# Reading a Binder's Grip on a Sulfur Transferase, One Replacement at a Time

## The surface we cover

Let's begin with the target's surface. Our binder, a small helical protein, lies across a patch built from helices, strand residues and loops. The target is a TIGR01244 family sulfur transferase from *Marinomonas*, possibly one domain of it. Structures and binding changes alike are computed here; nothing has been measured.

Target sequence: MLRKIITDNYSVSEQISLDDVDTLAKSGVTLIICNRPDGEEEGQLPFADIAAYAKEKDIRAEHIPFVGGQMAESDVEAFKAAIQNAKNIHAYCRTGNRSGQIWQAAQ

Starting binder sequence: SVEEFLRRQILINPLDVYRNFIRFVRRNGGSVSRAKRILNELYKKYDLDRPEDYRRFIEDLIRRYQ

On the target, the helices offer E73, V76, N97, G100, Q101, Q104 and A105. K4, I6 and V12 come from strands, and the loops add G68, G69, M71, R94, T95, G96 and Q107. So we have small residues, polar glutamines, a positive end at K4 and R94, and a negative spot at E73.

The binder answers with helix 2, helix 3 and the loop after it. L15 sits against K4, N97 and G100, while D16 pairs with K4 and Y18 lies on Q104. N40 touches A105, Y43 covers Q101 and Q104, and K44 pairs with E73. In the loop, D47 meets G68, L48 meets Q101, and D49 pairs with R94 and hydrogen-bonds to T95 and N97.

Each design changes the working design, which moves on only when a change is predicted to help.

## I12→E + Y54→F

I12 is in a binder loop and Y54 in helix 4. Neither has a steady contact with the target.

The model says this pair strengthens the interface with the target, a plain gain. Both replacements are carried forward.

The new side chains don't touch the target either. The one new contact is a backbone hydrogen bond from the binder's L48 to N97. Glutamate may simply suit an exposed loop better than isoleucine, but the contacts can't confirm that or divide the credit.

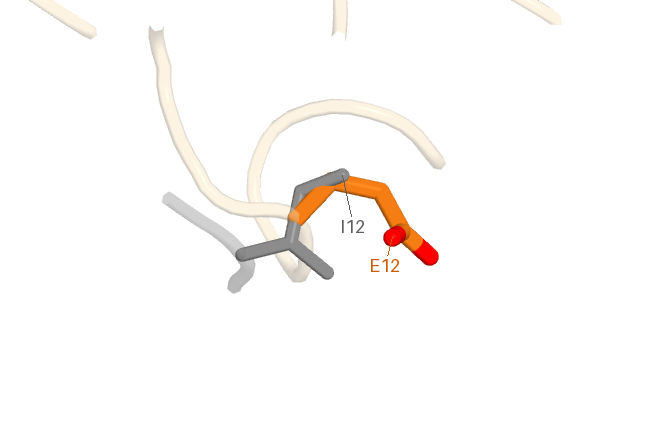
Close-up of I12→E, with the old side chain gray and the new one orange; no target residue is close enough to be drawn. Each close-up shows one of several predicted models, with close polar atoms joined by dashes; some don't hold up in repeat predictions, and the text doesn't count them.

## L15→I + Y43→W

L15, in helix 2, packs against K4, N97 and G100. Y43, in helix 3, packs on Q101 and Q104, and its backbone hydrogen-bonds to Q101.

The predicted outcome is a complex strongly destabilized. The working design stays as it was.

I15 no longer reaches N97. W43 keeps the tyrosine's contacts and adds a side-chain hydrogen bond to Q101's backbone, yet N40 loses A105 and L48 loses N97. Perhaps the bulkier tryptophan unsettles its neighbors, though the pair can't be separated.

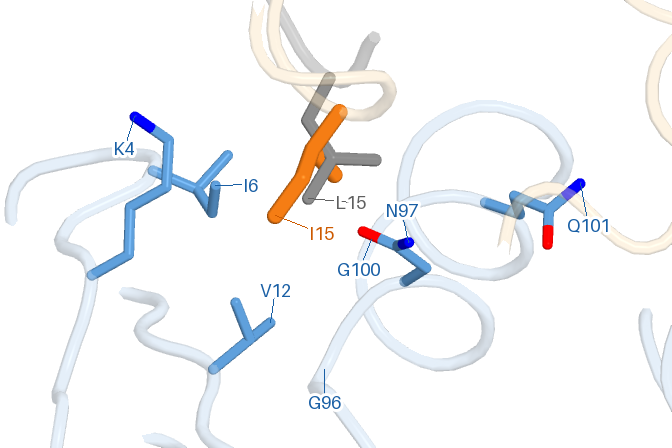
Close-up of L15→I with target residues K4, I6, V12, G96, N97, G100 and Q101.

## I10→L

I10 is in helix 1, with no steady contact with the target. This replacement trades one greasy side chain for another of the same size.

Our calculations indicate that it favors complex formation, again a plain gain. L10 joins the working design.

L10 doesn't touch the target either, but L15 now packs on Q101 as well. A small shift inside the binder could be responsible; the contacts alone don't settle it.

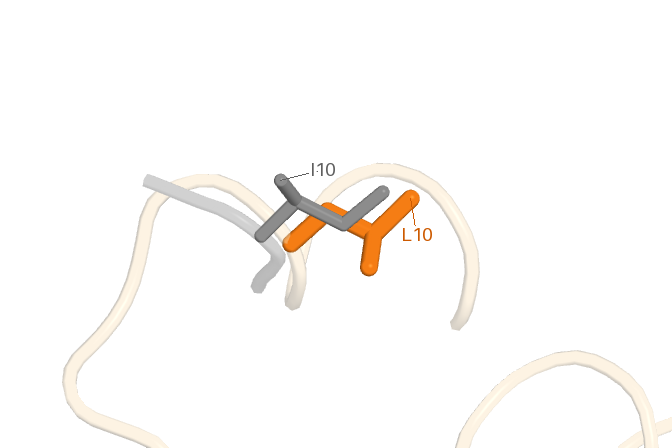
Close-up of I10→L; no target residue is close enough to be drawn.

## R19→F + K44→R

R19, in helix 2, has no steady contact. K44, in helix 3, pairs with E73 and packs on M71, V76 and A105.

With this pair in place, the binder is expected to bind worse. We keep the earlier version.

F19 gains I6 and W103 on the target, and R44 still pairs with E73 but gives up A105. So added contact and a preserved charge don't rescue the pair. Arginine's larger head group may fit less neatly beside A105, but F19 could equally be the problem.

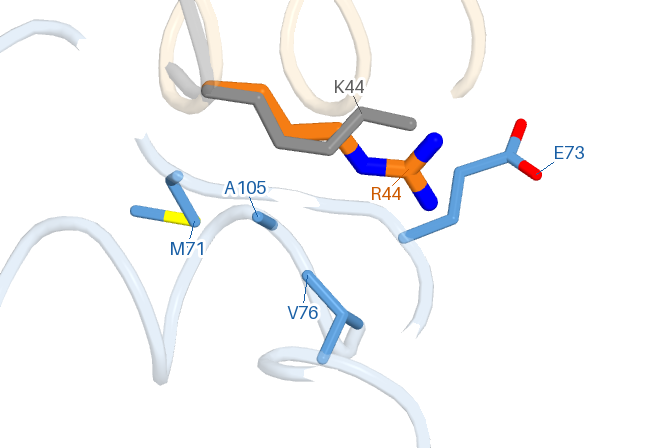
Close-up of K44→R with target residues M71, E73, V76 and A105.

## Y43→F

Here we have a single replacement. Y43 lies on Q101 and Q104, with its backbone bonded to Q101, and phenylalanine removes only the hydroxyl.

The model says the change weakens the interface with the target. Y43 stays.

F43 keeps every listed contact of its own, while L15 loses Q101. The likely reading is that the hydroxyl is useful in this polar neighborhood, even though no direct bond from it to the target is listed.

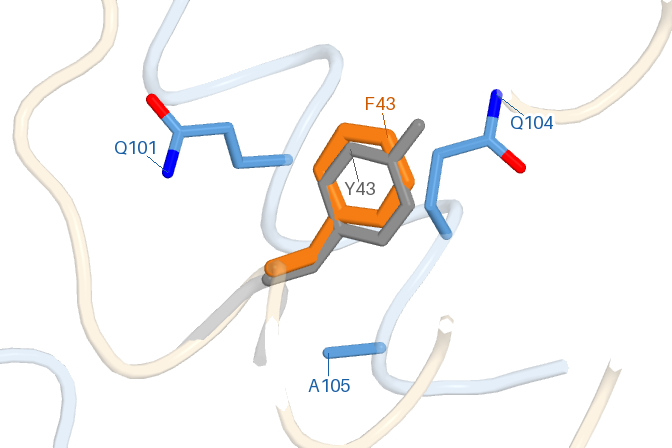
Close-up of Y43→F with target residues Q101, Q104 and A105.

## L48→I + D49→S

These are loop neighbors. L48 packs on Q101 and hydrogen-bonds through its backbone to Q101 and N97. D49 pairs with R94, hydrogen-bonds to T95 and N97, and packs on T95.

The predicted outcome is strong destabilization of the complex. Neither replacement is kept.

The model finds no placement it trusts, so there are no new contacts to read. Serine has no charge to offer R94, which probably hurts, but isoleucine's share is unknown.

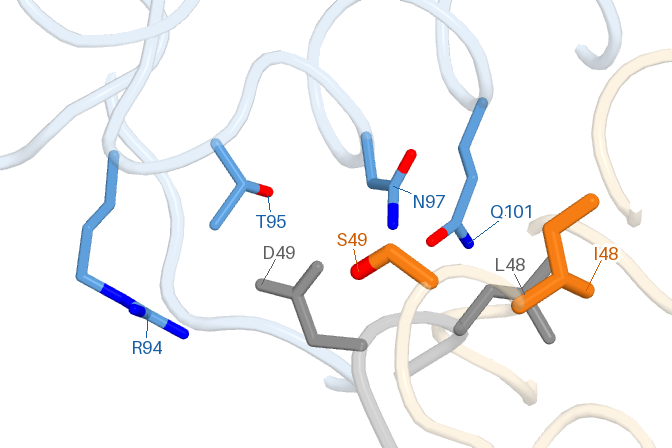
Close-up of D49→S and L48→I, laid onto the earlier design's pose, with target residues R94, T95, N97 and Q101.

## D47→K

D47 sits in the same loop, against G68 of the target. Lysine is longer and reverses the charge.

Our calculations indicate that this replacement strongly disfavors complex formation. D47 remains.

Once more the predicted complex has no dependable arrangement. Since this is the only change, position 47 matters to the prediction; the reversed charge, the added length or both may be unwelcome here.

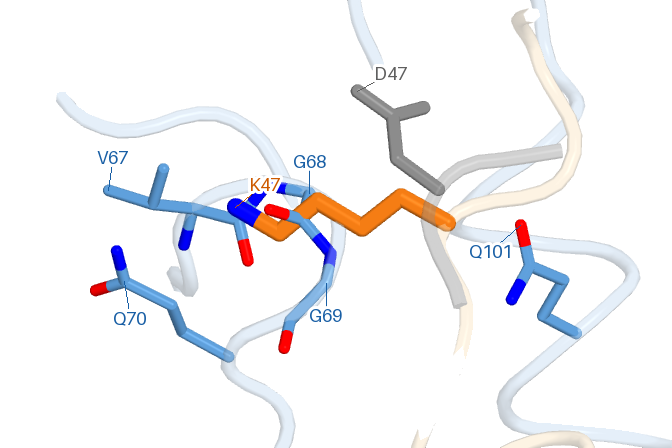
Close-up of D47→K, laid onto the earlier design's pose, with target residues V67, G68, G69, Q70 and Q101.

## N40→W + K45→I

Both are in helix 3. N40 packs on A105, and its side chain hydrogen-bonds to the backbone of Q104. K45 only grazes G69.

If both are made, the binder is predicted to bind worse. The working design doesn't change.

W40 still packs on A105, but the hydrogen bond to Q104 is gone. I45 grazes G69 just as lysine did. Losing that polar contact is a plausible cause, with isoleucine's effect unresolved.

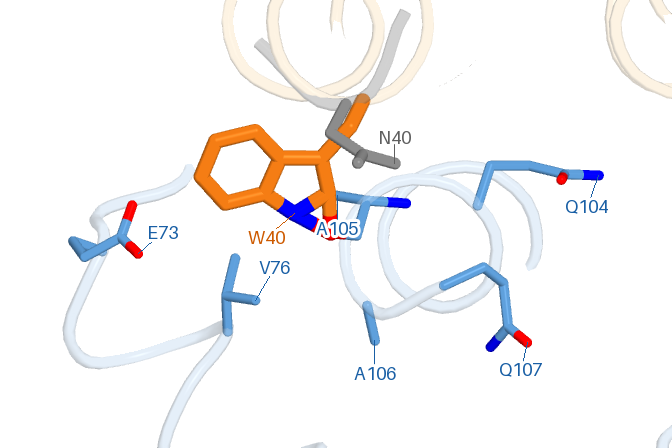
Close-up of N40→W with target residues E73, V76, Q104, A105, A106 and Q107.

## L15→M + Y43→R

L15 now packs on K4, G100 and Q101, with a backbone hydrogen bond to Q104. Y43 holds its place over Q101 and Q104.

The model says this pair greatly weakens the interface with the target. Both originals stay.

No reliable docking emerges. Arginine gives up tyrosine's aromatic ring and brings a positive charge, a likely handicap, but methionine changes at the same time.

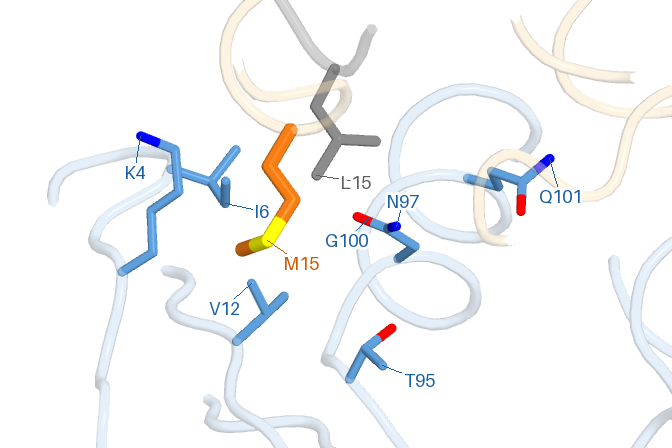
Close-up of L15→M with target residues K4, I6, V12, T95, N97, G100 and Q101.

## Y43→Q + D49→Y

Y43 has the same contacts as before. D49 still pairs with R94, bonds to T95 and N97, and packs on T95.

The predicted outcome is a heavily destabilized complex. Neither replacement moves on.

The model can't place this binder with confidence. Glutamine lacks the aromatic ring and tyrosine lacks aspartate's charge, so either loss could contribute.

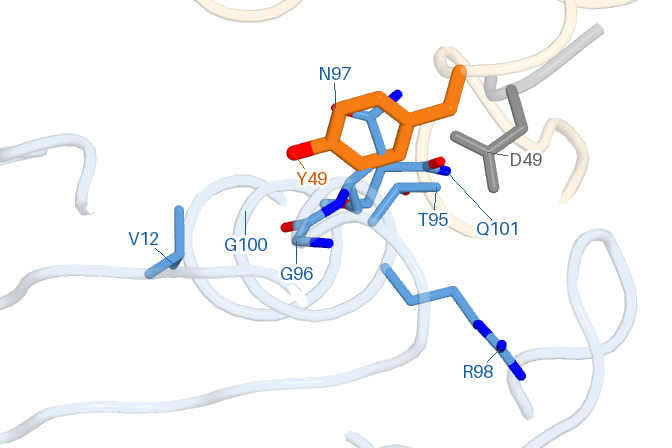
Close-up of D49→Y, laid onto the earlier design's pose, with target residues V12, T95, G96, N97, R98, G100 and Q101.

## Y18→F + Y46→F

Two tyrosines each lose a hydroxyl. Y18, in helix 2, packs on Q104. Y46, in the loop, reaches Q101 through a backbone hydrogen bond.

Our calculations indicate that the pair favors complex formation, a plain gain. Both phenylalanines enter the working design.

F18 packs on Q104 and now Q107 too, while F46 keeps its backbone bond. Apparently neither hydroxyl is needed, though we can't say which replacement helps more.

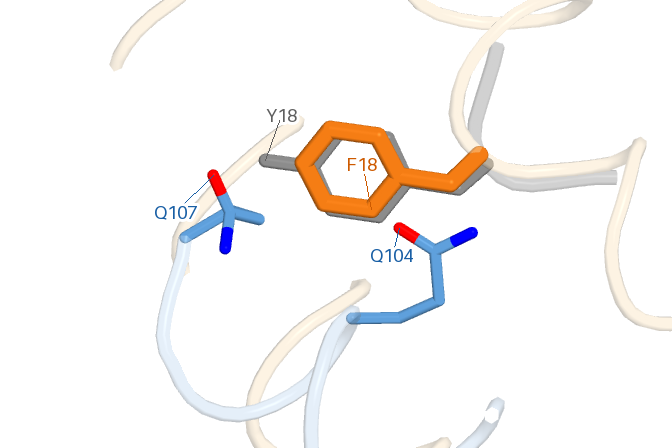
Close-up of Y18→F with target residues Q104 and Q107.

## K44→R + K45→Y

K44 pairs with E73 and packs on M71 and V76. K45 grazes G69.

With these two made, the binder is expected to bind far worse. Both lysines stay.

R44 touches M71 and E73, but the salt bridge and V76 are lost. Y45 still only grazes G69. L15 loses Q101 and Q104, and F18 loses Q107. The missing charge pairing probably costs something, although tyrosine's bulk may be what disturbs it.

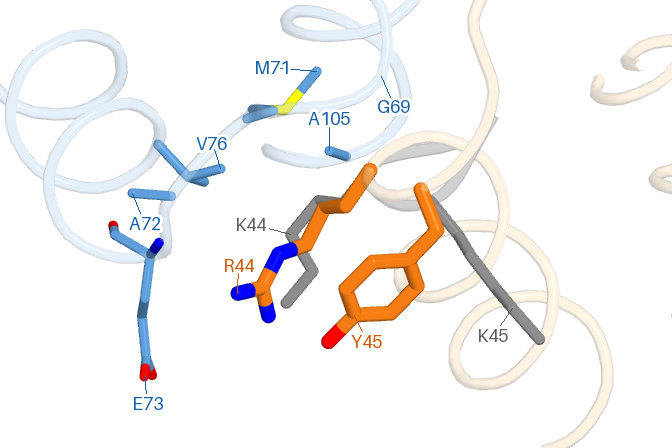
Close-up of K44→R and K45→Y with target residues G69, M71, A72, E73, V76 and A105.

## N40→L

N40 packs on A105, and its side chain now hydrogen-bonds to the backbones of both Q104 and Q107. Leucine is similar in size but greasy.

The model says this single replacement greatly weakens the interface with the target. N40 stays.

L40 still packs on A105, but both hydrogen bonds vanish, as leucine's side chain can't form them. That is the likely reason, and L15 and F18 lose contacts as well.

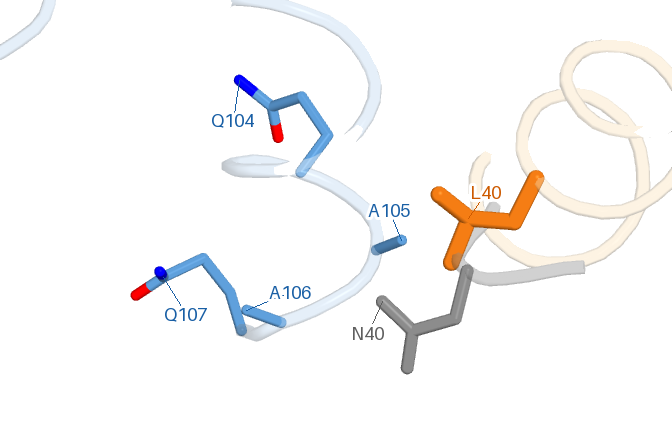
Close-up of N40→L with target residues Q104, A105, A106 and Q107.

## N13→S + F46→L

N13, in a loop, grazes K4. F46 holds Q101 through its backbone.

The predicted outcome is a strongly destabilized complex. Neither replacement is adopted.

S13 gains a hydrogen bond to K4, but D16 loses its salt bridge with that same lysine. L46 keeps the backbone bond. A weaker polar contact may be replacing a charged one, while the effect of losing F46's ring can't be isolated.

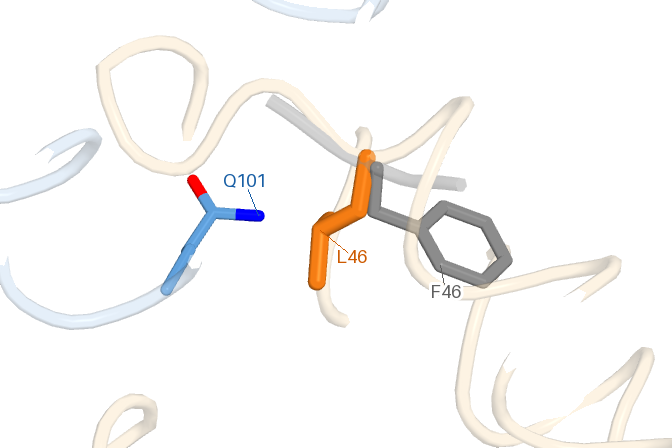
Close-up of F46→L with target residue Q101.

## L15→F + Y43→F

L15 packs on K4, I6, G100 and Q101, with its backbone bonded to Q104. Y43 covers Q101, Q104 and A105.

Our calculations indicate that the pair strongly disfavors complex formation. We retain L15 and Y43.

The model offers no trustworthy pose. Phenylalanine may be too bulky at 15, but the lost hydroxyl at 43 may add to the damage.

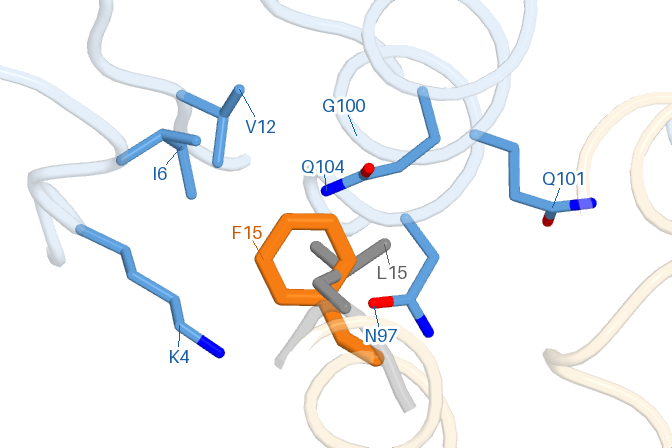
Close-up of L15→F with target residues K4, I6, V12, N97, G100, Q101 and Q104.

## Y43→T + K44→Y

Y43 has those same contacts, and K44 pairs with E73 beside M71 and V76.

If both are made, the binder is predicted to bind far worse. The working design stands.

T43 keeps its neighbors and adds a side-chain hydrogen bond to Q101's backbone. Y44 touches more of the target, including A72 and A105, but can't replace lysine's charge opposite E73. That loss is a likely contributor, alongside the loss of the ring at 43.

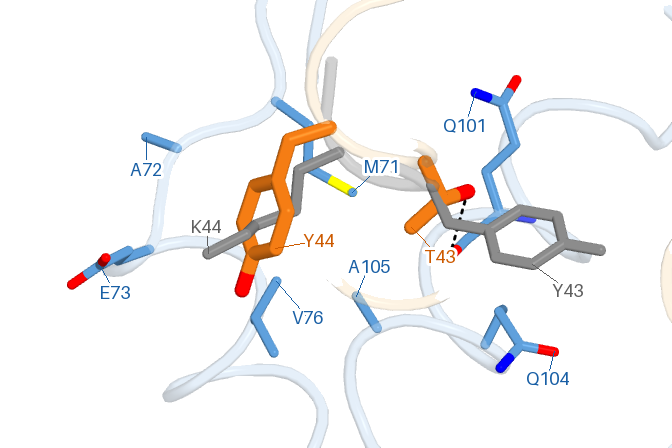
Close-up of K44→Y and Y43→T with target residues M71, A72, E73, V76, Q101, Q104 and A105.

## The design we end with

The overall best is the working design after Y18→F + Y46→F. It also carries I10→L, I12→E and Y54→F, and is predicted to bind far better than the start.

Final binder sequence: SVEEFLRRQLLENPLDVFRNFIRFVRRNGGSVSRAKRILNELYKKFDLDRPEDFRRFIEDLIRRYQ

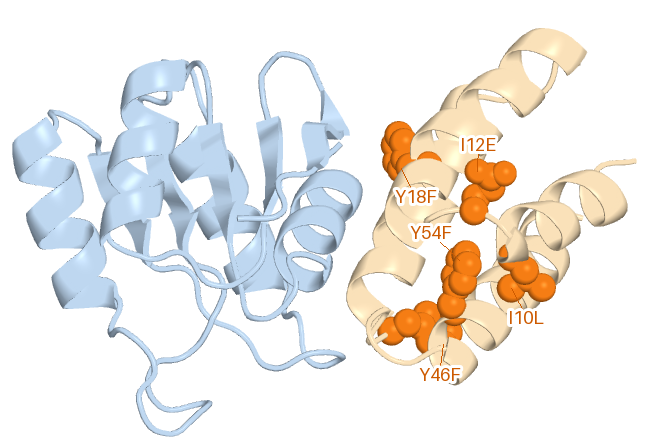
The whole final complex, with the target pale blue, the binder pale orange, and the side chains that differ from the start as orange spheres.

## What this target wants from a binder

The predictions favor a polar, hydrogen-bonding side chain at 40, facing the backbones of Q104 and Q107. Asparagine does this; leucine alone is strongly disfavored, and tryptophan fares worse in company with another change.

At 43 they favor tyrosine. Removing its hydroxyl alone costs binding, and every other substitute fails too, though always with a partner. Leucine looks best at 15, against K4, I6, G100 and Q101, but its substitutes were never tried without a change at 43.

Charge should match the target: lysine at 44 for E73, aspartate at 16 for K4 and aspartate at 49 for R94. The evidence at 44 and 49 comes only from paired changes, and D16 itself was never replaced. Keep aspartate at 47, where lysine alone is strongly disfavored, and treat L48 with care.

Phenylalanine is favored at 18 and 46 as a pair. Away from the contacts, leucine at 10 helps by itself, and glutamate at 12 with phenylalanine at 54 helps as a pair. Above all, avoid judging a replacement by added contact alone: several designs here gain contacts and are still predicted to bind worse.